# Substitutions in a minibinder against a Bacillales post-transcriptional regulator

The target is a post-transcriptional regulator from Bacillales, or possibly one domain of it.

Target sequence: MAKMNHPYESYYVKVRPFLKSKREEFQMVGLNAVTEEDIWGTLTKNKWKRPQDNIHLHELVADIVTFSSNQFMTFQMVEAYKSPSLFEPLSEEELKELLKE

Starting sequence of the 93-residue minibinder: SREGMTPEEKQAADDLADAKKLEALLKKLDAKSQAEIAEIRRNTPPGDPDALDDVATDERNLKRRMLAVGEFRLELVPPSMKPGVIAAIKAVQ

Predicted complex (target, then binder):
Amino acid sequence: MAKMNHPYESYYVKVRPFLKSKREEFQMVGLNAVTEEDIWGTLTKNKWKRPQDNIHLHELVADIVTFSSNQFMTFQMVEAYKSPSLFEPLSEEELKELLKE
Amino acid sequence: SREGMTPEEKQAADDLADAKKLEALLKKLDAKSQAEIAEIRRNTPPGDPDALDDVATDERNLKRRMLAVGEFRLELVPPSMKPGVIAAIKAVQ
């Protein structure tokens, strides 16, 4: 797929004020480069990787409000640890895929 | 109680119930933050500028949360409640 949409994406506009508040909170503890989209993306890939069909808006906001900088950094470190690209050259299959077309 | 409601009325009632649950959760968070501020102030010698900066930072974080609640509530509450929500937003700023 060229891009992946998360089932909660339709809520993004409504919860954006809480993402802005969380970004500012992270900046105060030294995470100056973190964006609203980074926070949203980390939540969708980790806390919300198995989304509920019947989720309520107050549950999403509660998840955003309680999302700590420690949790954010933990998810980022786990994602980086699982990525082999820092420690391995591209395989022949990966190189062929990049040169395809 | 819901049998005579249009789909639009049912959605608005559900949105209001969700906003009330969110408000209750955020009030609990705000109370915890205010207790943390009170603890810092109780344990801080008068005139310590580093401790005063910590309190200002915690208060700024509390204000951000309250502003986010206010913006969220303003779009969701019925028109009769909007003036009170606007007043609460102004009081935080």
């Amino acid at each position: 797929m060229a891009k992946m949409n998360h089932p909660y994406e339709s809520y993004y506009v409504k919860v954006r004020p809480f993402l802005k508040s969380k970004r500012e909170e992270f900046q105060m503890v030294g995470l100056n480069a973190v964006t609203e989209e980074d926070i949203w993306g980390t939540l969708t890939k980790n806390k919300w990787k198995r989304p509920q069909d019947n989720i309520h808006l107050h549950e999403l906001v509660a998840d955003i409000v309680t999302f700590s900088s420690n949790q954010f950094m933990t998810f980022q470190m786990v994602e980086a640890y699982k990525s082999p690209s820092l420690f391995e050259p591209l395989s022949e299959e990966e190189l062929k895929e990049l040169l395809k077309e | 109680s819901r049998e005579g409601m249009t789909p639009e009325e049912k959605q608005a009632a559900d949105d209001l119930a969700d906003a009330k649950k969110l408000e209750a959760l955020l009030k609990k968070l705000d109370a915890k933050s205010q207790a943390e501020i009170a603890e810092i102030r109780r344990n801080t010698p008068p005139g310590d500028p580093d401790a005063l900066d910590d309190v200002a930072t915690d208060e700024r974080n509390l204000k951000r949360r309250m502003l986010a609640v206010g913006e969220f509530r303003l779009e969701l509450v019925p028109p009769s409640m909007k003036p009170g929500v606007i007043a609460a937003i102004k009081a935080v700023q």

The target site is mostly helical. One stretch runs from Lys14 to Met28 and mixes nonpolar side chains with polar and charged ones; another runs from His56, in a loop, to Val65. All structures and binding effects described here are computational predictions, not measurements. Each mutant is made from the best design so far, called the parent, and compared with it. Substitutions always refer to the binder.

## Asp58→Ile

The Asp58→Ile mutant is expected to be a far stronger binder than the starting design. That design cannot be placed reliably on the target, whereas the mutant docks with Ile58, in its second helix, against target Met28. A branched hydrocarbon probably suits the methionine better than a carboxylate, which is costly to remove from water. The mutant becomes the parent.

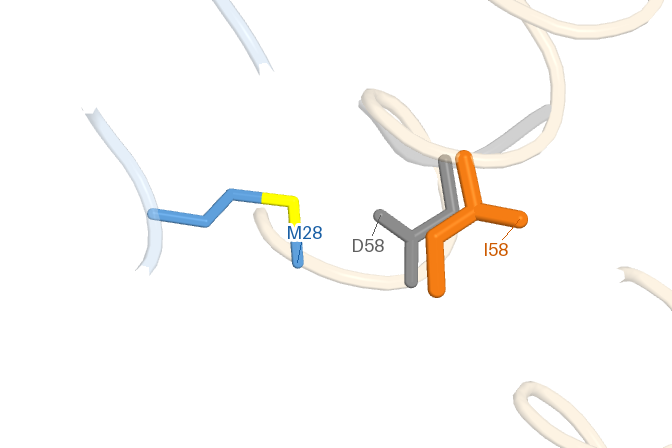
Asp58→Ile beside target Met28, with the old binder laid onto the new pose (old side chain gray, new orange, target residues blue). In every panel, a dashed line is a polar contact in that particular model; some don't hold up in repeat predictions, and the text doesn't count them.

## Leu25→Trp

Leu25→Trp is computed to be highly unfavorable. In the binder's first helix, Leu25 rests on target Val61, Ala62 and Val65. Tryptophan leaves Val61 and reaches target Thr66, and the binder moves. Although new contacts form, binder Asp54 and Thr57 both lose target Met28. The indole may be too large to fit without displacing the second helix.

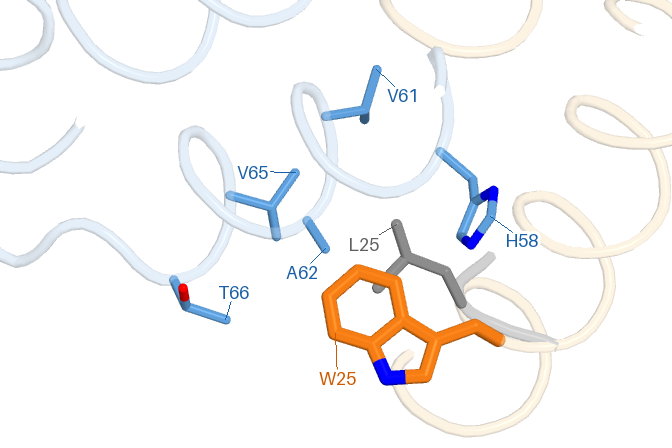
Leu25→Trp with target His58, Val61, Ala62, Val65 and Thr66.

## Val69→Ile

With Val69→Ile, the design is superior by the score. Both side chains reach from the second helix to target Phe18, and the extra carbon plausibly fills the space beside the ring more completely. First-helix contacts also rearrange, with binder Asp18 gaining a hydrogen bond to target His56, so the benefit may not be purely local. Ile69 is carried forward with Ile58.

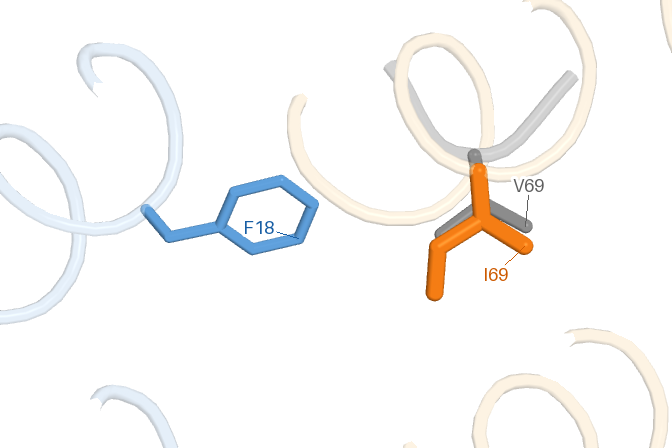
Val69→Ile next to target Phe18.

## Ile58→Val

Ile58→Val leaves predicted binding essentially unchanged. Valine lies against target Met28 just as isoleucine does, which suggests that nonpolar character matters more here than the length of the side chain. The parent keeps Ile58.

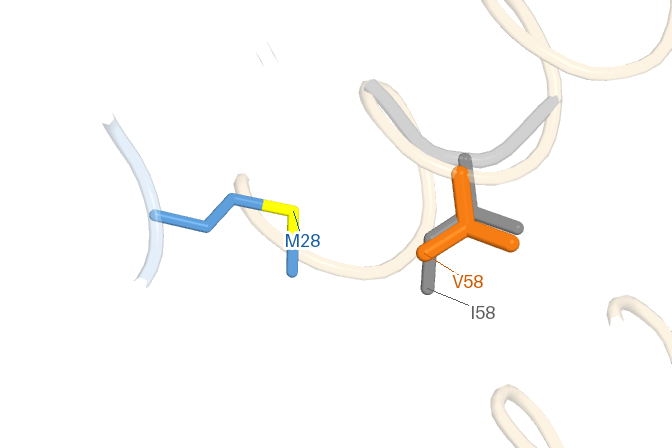
Ile58→Val next to target Met28.

## Asp54→Glu, Arg64→Lys and Arg65→Glu

Together, Asp54→Glu, Arg64→Lys and Arg65→Glu are expected to give a much weaker binder. In the parent's second helix, Asp54 touches target Met28, Arg64 bonds to target Ser21 and Glu24, and Arg65 forms a salt bridge with target Glu25. The mutant has no dependable binding mode. Removing two guanidinium groups and adding negative charge near these glutamates could be responsible, but the individual effects cannot be separated.

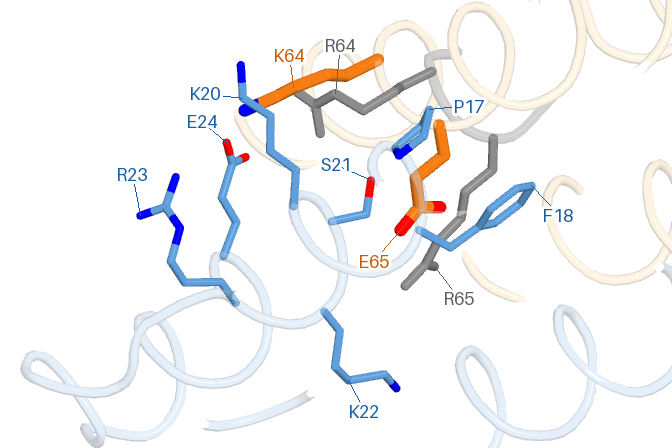
Arg65→Glu and Arg64→Lys laid onto the parent's pose, near target Pro17, Phe18 and Lys20 through Glu24.

## Arg64→Asn, Arg65→Met and Ile69→Phe

The mutant carrying Arg64→Asn, Arg65→Met and Ile69→Phe is far inferior by the score. The binder settles differently: Asn64 offers target Glu24 a hydrogen bond in place of a salt bridge, Met65 gives up the pairing with target Glu25 and meets target Val65, and Phe69 only grazes target Phe18. Lost charge pairs and looser packing may both contribute.

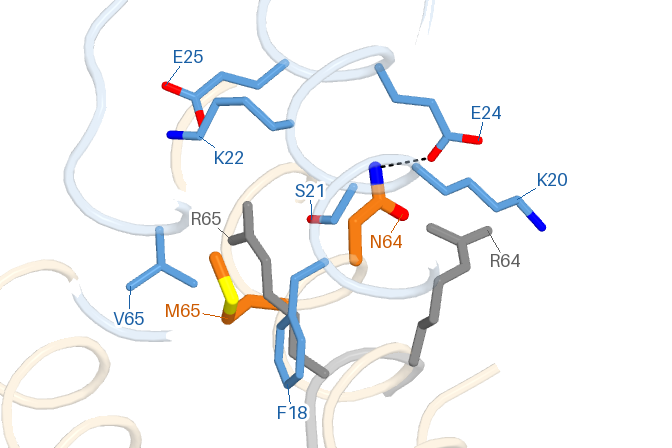
Arg65→Met and Arg64→Asn with target Phe18, Ser21, Glu24, Glu25 and Val65.

## Thr57→Tyr

Thr57→Tyr is computed to be strongly unfavorable. Threonine, in the second helix, touches target Met28; tyrosine keeps that contact and adds hydrogen bonds to the backbone of target Glu24 and Glu25. However, binder Asp54 and Ile58 lose the methionine, and binder Asn61 loses its bond to the backbone of target Ser21. The large ring appears to gain its contacts at its neighbors' expense.

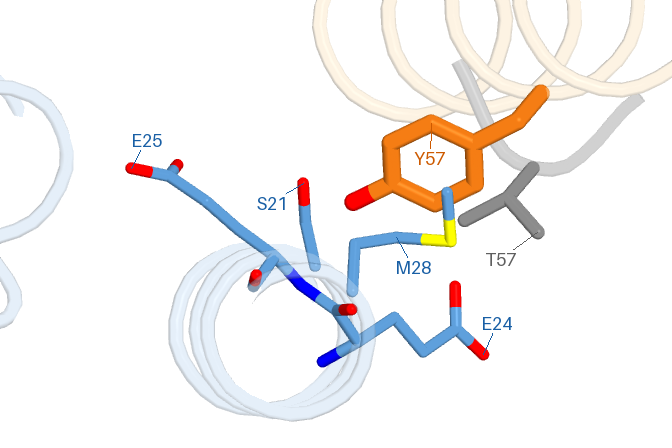
Thr57→Tyr with target Ser21, Glu24, Glu25 and Met28.

## Asp53→Arg, Thr57→Ile and Asn61→Ala

A much weaker binder is expected from Asp53→Arg, Thr57→Ile and Asn61→Ala. In the parent's second helix, Asp53 has no lasting partner on the target, Thr57 meets target Met28, and Asn61 hydrogen-bonds to both the side chain and backbone of target Ser21. The mutant yields no convincing complex. Alanine cannot make those side-chain bonds, a plausible cause, though it is not tested alone.

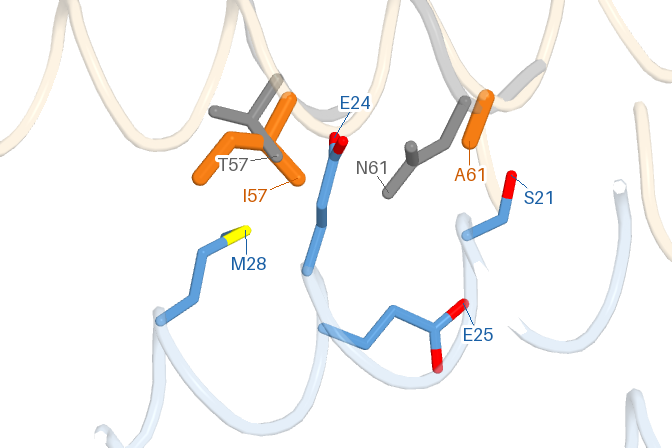
Asn61→Ala and Thr57→Ile laid onto the parent's pose, near target Ser21, Glu24, Glu25 and Met28.

## Arg65→Glu

On its own, Arg65→Glu is computed to be unfavorable. Arginine lies across target Phe18 and Ser21 and pairs with target Glu25, while sitting near the like charge of target Lys22. Glutamate reverses this arrangement, pairing with the lysine but approaching Glu25, and its packing moves to target Val65. Since one attraction and one repulsion remain, the cost may come from altered packing, including binder Asp54's departure from target Met28.

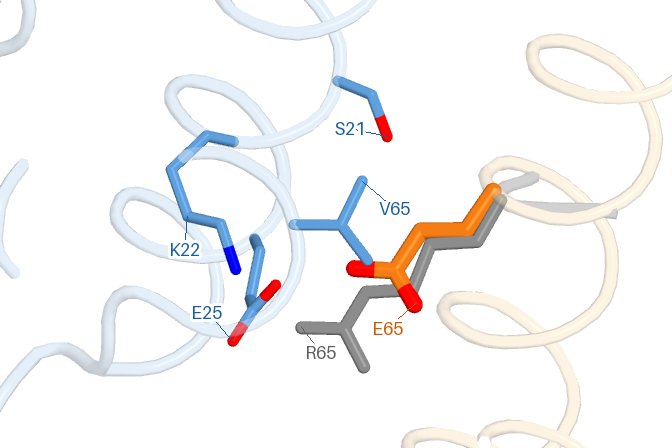
Arg65→Glu with target Ser21, Lys22, Glu25 and Val65, the old binder laid onto the new pose.

## Lys28→Ser, Asn61→Ala and Arg65→Ala

Combining Lys28→Ser, Asn61→Ala and Arg65→Ala makes the design far inferior by the score. Its position on the target becomes uncertain. Binder Lys28, in the first helix, has no persistent target contact, so the alanines are the likelier cause: they remove the hydrogen bonds from position 61 to target Ser21, the salt bridge to target Glu25, and surface that covered target Phe18.

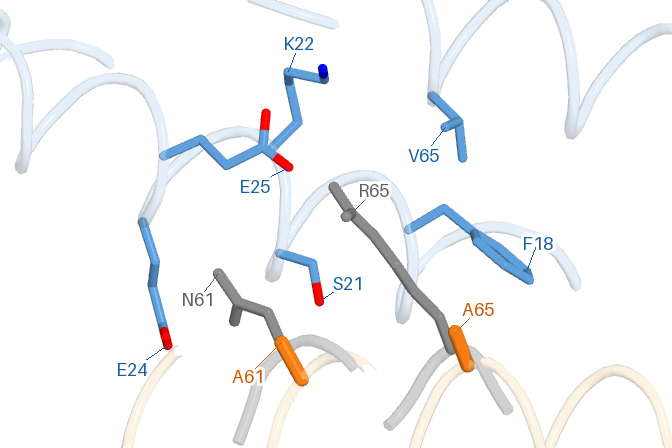
Arg65→Ala and Asn61→Ala laid onto the parent's pose, near target Phe18, Ser21, Lys22 and Glu25.

## Leu22→Phe, Leu25→Phe and Ala68→Ile

Leu22→Phe, Leu25→Phe and Ala68→Ile are jointly computed to be very unfavorable. In the parent, Leu22 meets target His58, Leu25 meets target Val61 and Ala62, and Ala68, in the second helix, fits against target Pro17 and Phe18. With all three enlarged, no reliable docking emerges. Crowding is a reasonable inference, although it cannot be assigned to one position.

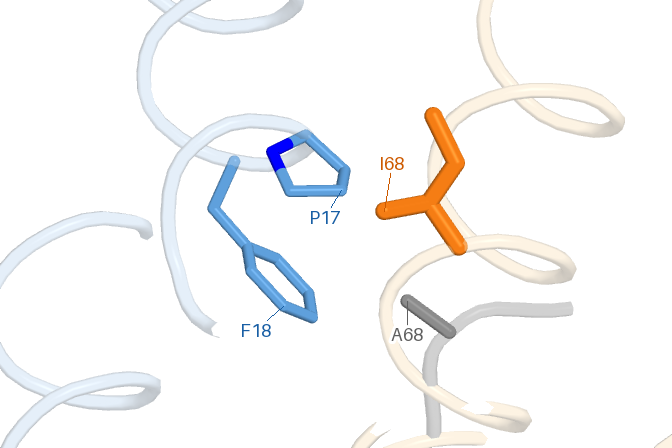
Ala68→Ile laid onto the parent's pose, beside target Pro17 and Phe18.

## Arg65→Tyr

The Arg65→Tyr mutant is expected to be a far weaker binder. Tyrosine still covers target Phe18 and Ser21 and bonds to the backbone of target Lys22, but the salt bridge with target Glu25 becomes a hydrogen bond. Binder Asn61 and Arg64 each lose a hydrogen bond to target Ser21, suggesting that the ring disturbs the surrounding polar network.

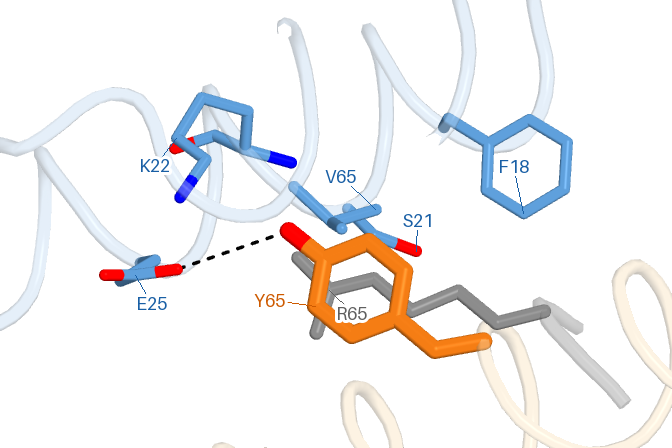
Arg65→Tyr with target Phe18, Ser21, Lys22, Glu25 and Val65.

## Leu22→Ser, Asn61→Arg and Arg64→Asn

With Leu22→Ser, Asn61→Arg and Arg64→Asn, the mutant is inferior by the score. As the binder repositions, its residue 22 moves from target His58 to Val61, Arg61 lies against target Glu25 instead of bonding to Ser21, and Asn64 makes only a hydrogen bond to target Glu24. A new salt bridge between binder Asp15 and target Lys14 apparently does not make up for these losses.

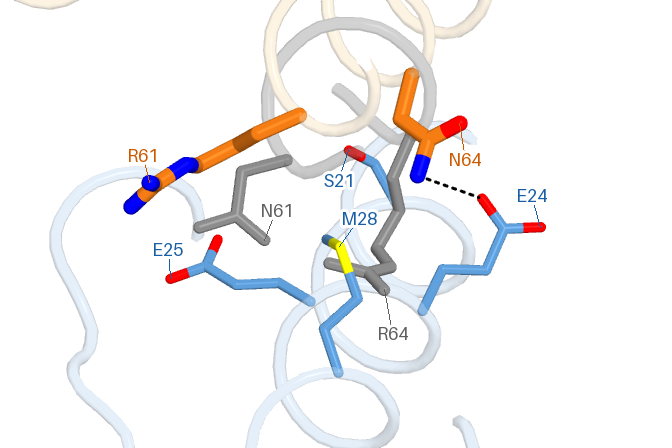
Arg64→Asn and Asn61→Arg with target Ser21, Glu24, Glu25 and Met28, the old binder laid onto the new pose.

## Asp54→Lys, Asn61→His and Arg65→Phe

The combination of Asp54→Lys, Asn61→His and Arg65→Phe is computed to be highly unfavorable. The parent residues engage target Met28, Ser21 and Glu25, respectively, whereas the mutant finds no well-defined placement. Rigid rings at binder positions 61 and 65 may be unable to reproduce the polar contacts there, though no single substitution can be blamed.

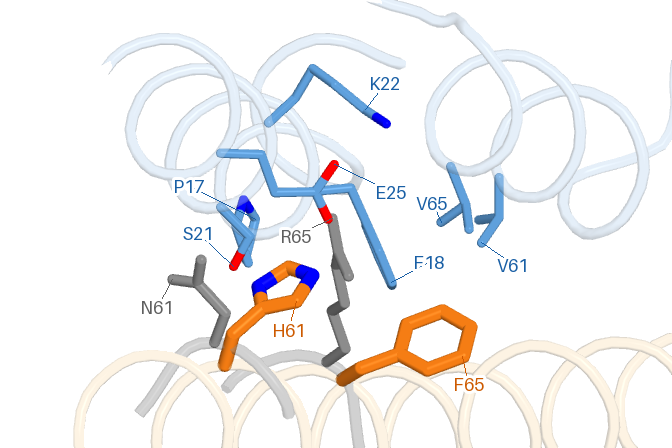
Arg65→Phe and Asn61→His laid onto the parent's pose, near target Phe18, Ser21, Lys22 and Glu25.

## Arg65→Leu

Arg65→Leu is far inferior by the score, and the binder no longer docks reliably. Leucine could in principle cover target Phe18 as the arginine's hydrocarbon stem does, but it can pair with neither Glu25 nor Lys22 of the target. A purely nonpolar side chain seems poorly suited to this partly charged surface.

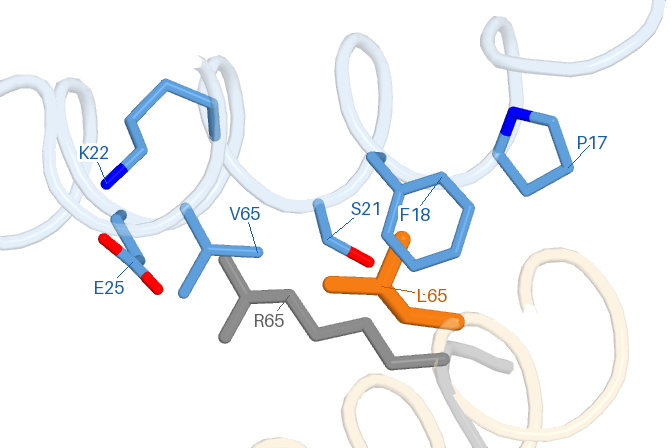
Arg65→Leu laid onto the parent's pose, near target Phe18, Ser21, Lys22 and Glu25.

## Leu26→Gly, Asp54→Lys and Arg65→Glu

Together, Leu26→Gly, Asp54→Lys and Arg65→Glu are expected to give a stronger binder. First-helix position 26 has no consistent target contact before or after, and Lys54 touches target Met28 as aspartate did. Glu65 loses the salt bridge to target Glu25 but, unlike in the single mutant, stays on target Phe18 and Ser21. Binder Thr57 gains contact with target Glu24, and binder Asn61 rearranges its bonding to target Ser21.

Because Arg65→Glu alone is unfavorable, the gain depends on at least one of its companions. Lys54 might offset the added negative charge near the target's glutamates, but the contacts do not settle the cause. All three substitutions pass into the new parent.

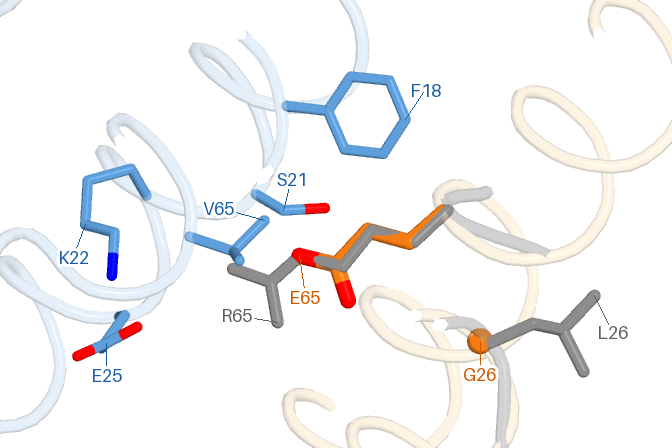
Arg65→Glu and Leu26→Gly with target Phe18, Ser21, Lys22, Glu25 and Val65.

## Asp18→Glu, Pro46→Glu and Phe72→Leu

Asp18→Glu, Pro46→Glu and Phe72→Leu are computed to be roughly neutral as a group. Glu18, in the first helix, preserves the hydrogen bonds to the backbone of target Leu57 and His58 and adds one to the histidine side chain. Loop position 46 still has no regular partner. In the second helix, Leu72 meets target Lys14, Phe18 and Leu57 as phenylalanine does. The conserved contacts probably explain the similar result, and the parent is retained.

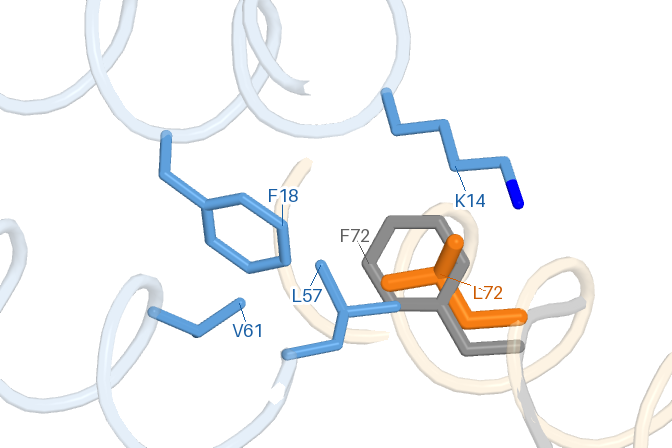
Phe72→Leu with target Lys14, Phe18, Leu57 and Val61.

## The best design and what the target favors

The best design carries Leu26→Gly, Asp54→Lys, Asp58→Ile, Arg65→Glu and Val69→Ile. Its interface is predicted with confidence, and it is expected to be a far stronger binder than the start.

Final sequence: SREGMTPEEKQAADDLADAKKLEALGKKLDAKSQAEIAEIRRNTPPGDPDALDKVATIERNLKREMLAIGEFRLELVPPSMKPGVIAAIKAVQ

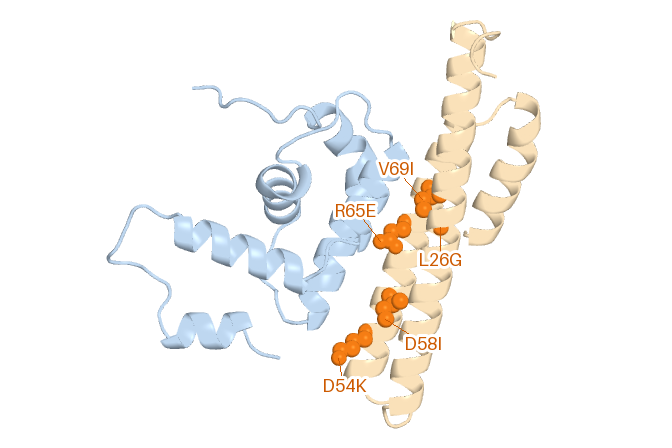
The final complex, with the target pale blue, the binder pale orange and side chains that differ from the start as orange spheres.

The predictions favor moderately sized nonpolar side chains on three patches of the target. Target Met28 suits isoleucine or valine at binder position 58, flanked by Thr57. Target Phe18 is covered by binder Ala68, Ile69 and Phe72, with isoleucine preferred to valine at 69 and leucine tolerated at 72 in the one combination tried. Target His58, Val61, Ala62 and Val65 are met by binder Leu22, Leu25 and Leu29.

Between these patches, the predictions favor keeping binder Asn61 and Arg64 bonded to target Ser21, with Arg64 also paired to target Glu24, although neither is substituted alone. Further polar contacts join binder Asp18 to the backbone of target Leu57 and His58, binder Arg60 to target Glu24, and binder Glu75 to target Lys14. Binder position 65 does best with a flexible, charged side chain that still lies on target Phe18 and Ser21: arginine, or glutamate when accompanied by Gly26 and Lys54. In the binder, the predictions disfavor aspartate at 58, tryptophan at 25, tyrosine at 57, and leucine or tyrosine at 65. Added bulk appears to be a poor exchange wherever it costs neighboring residues their contacts.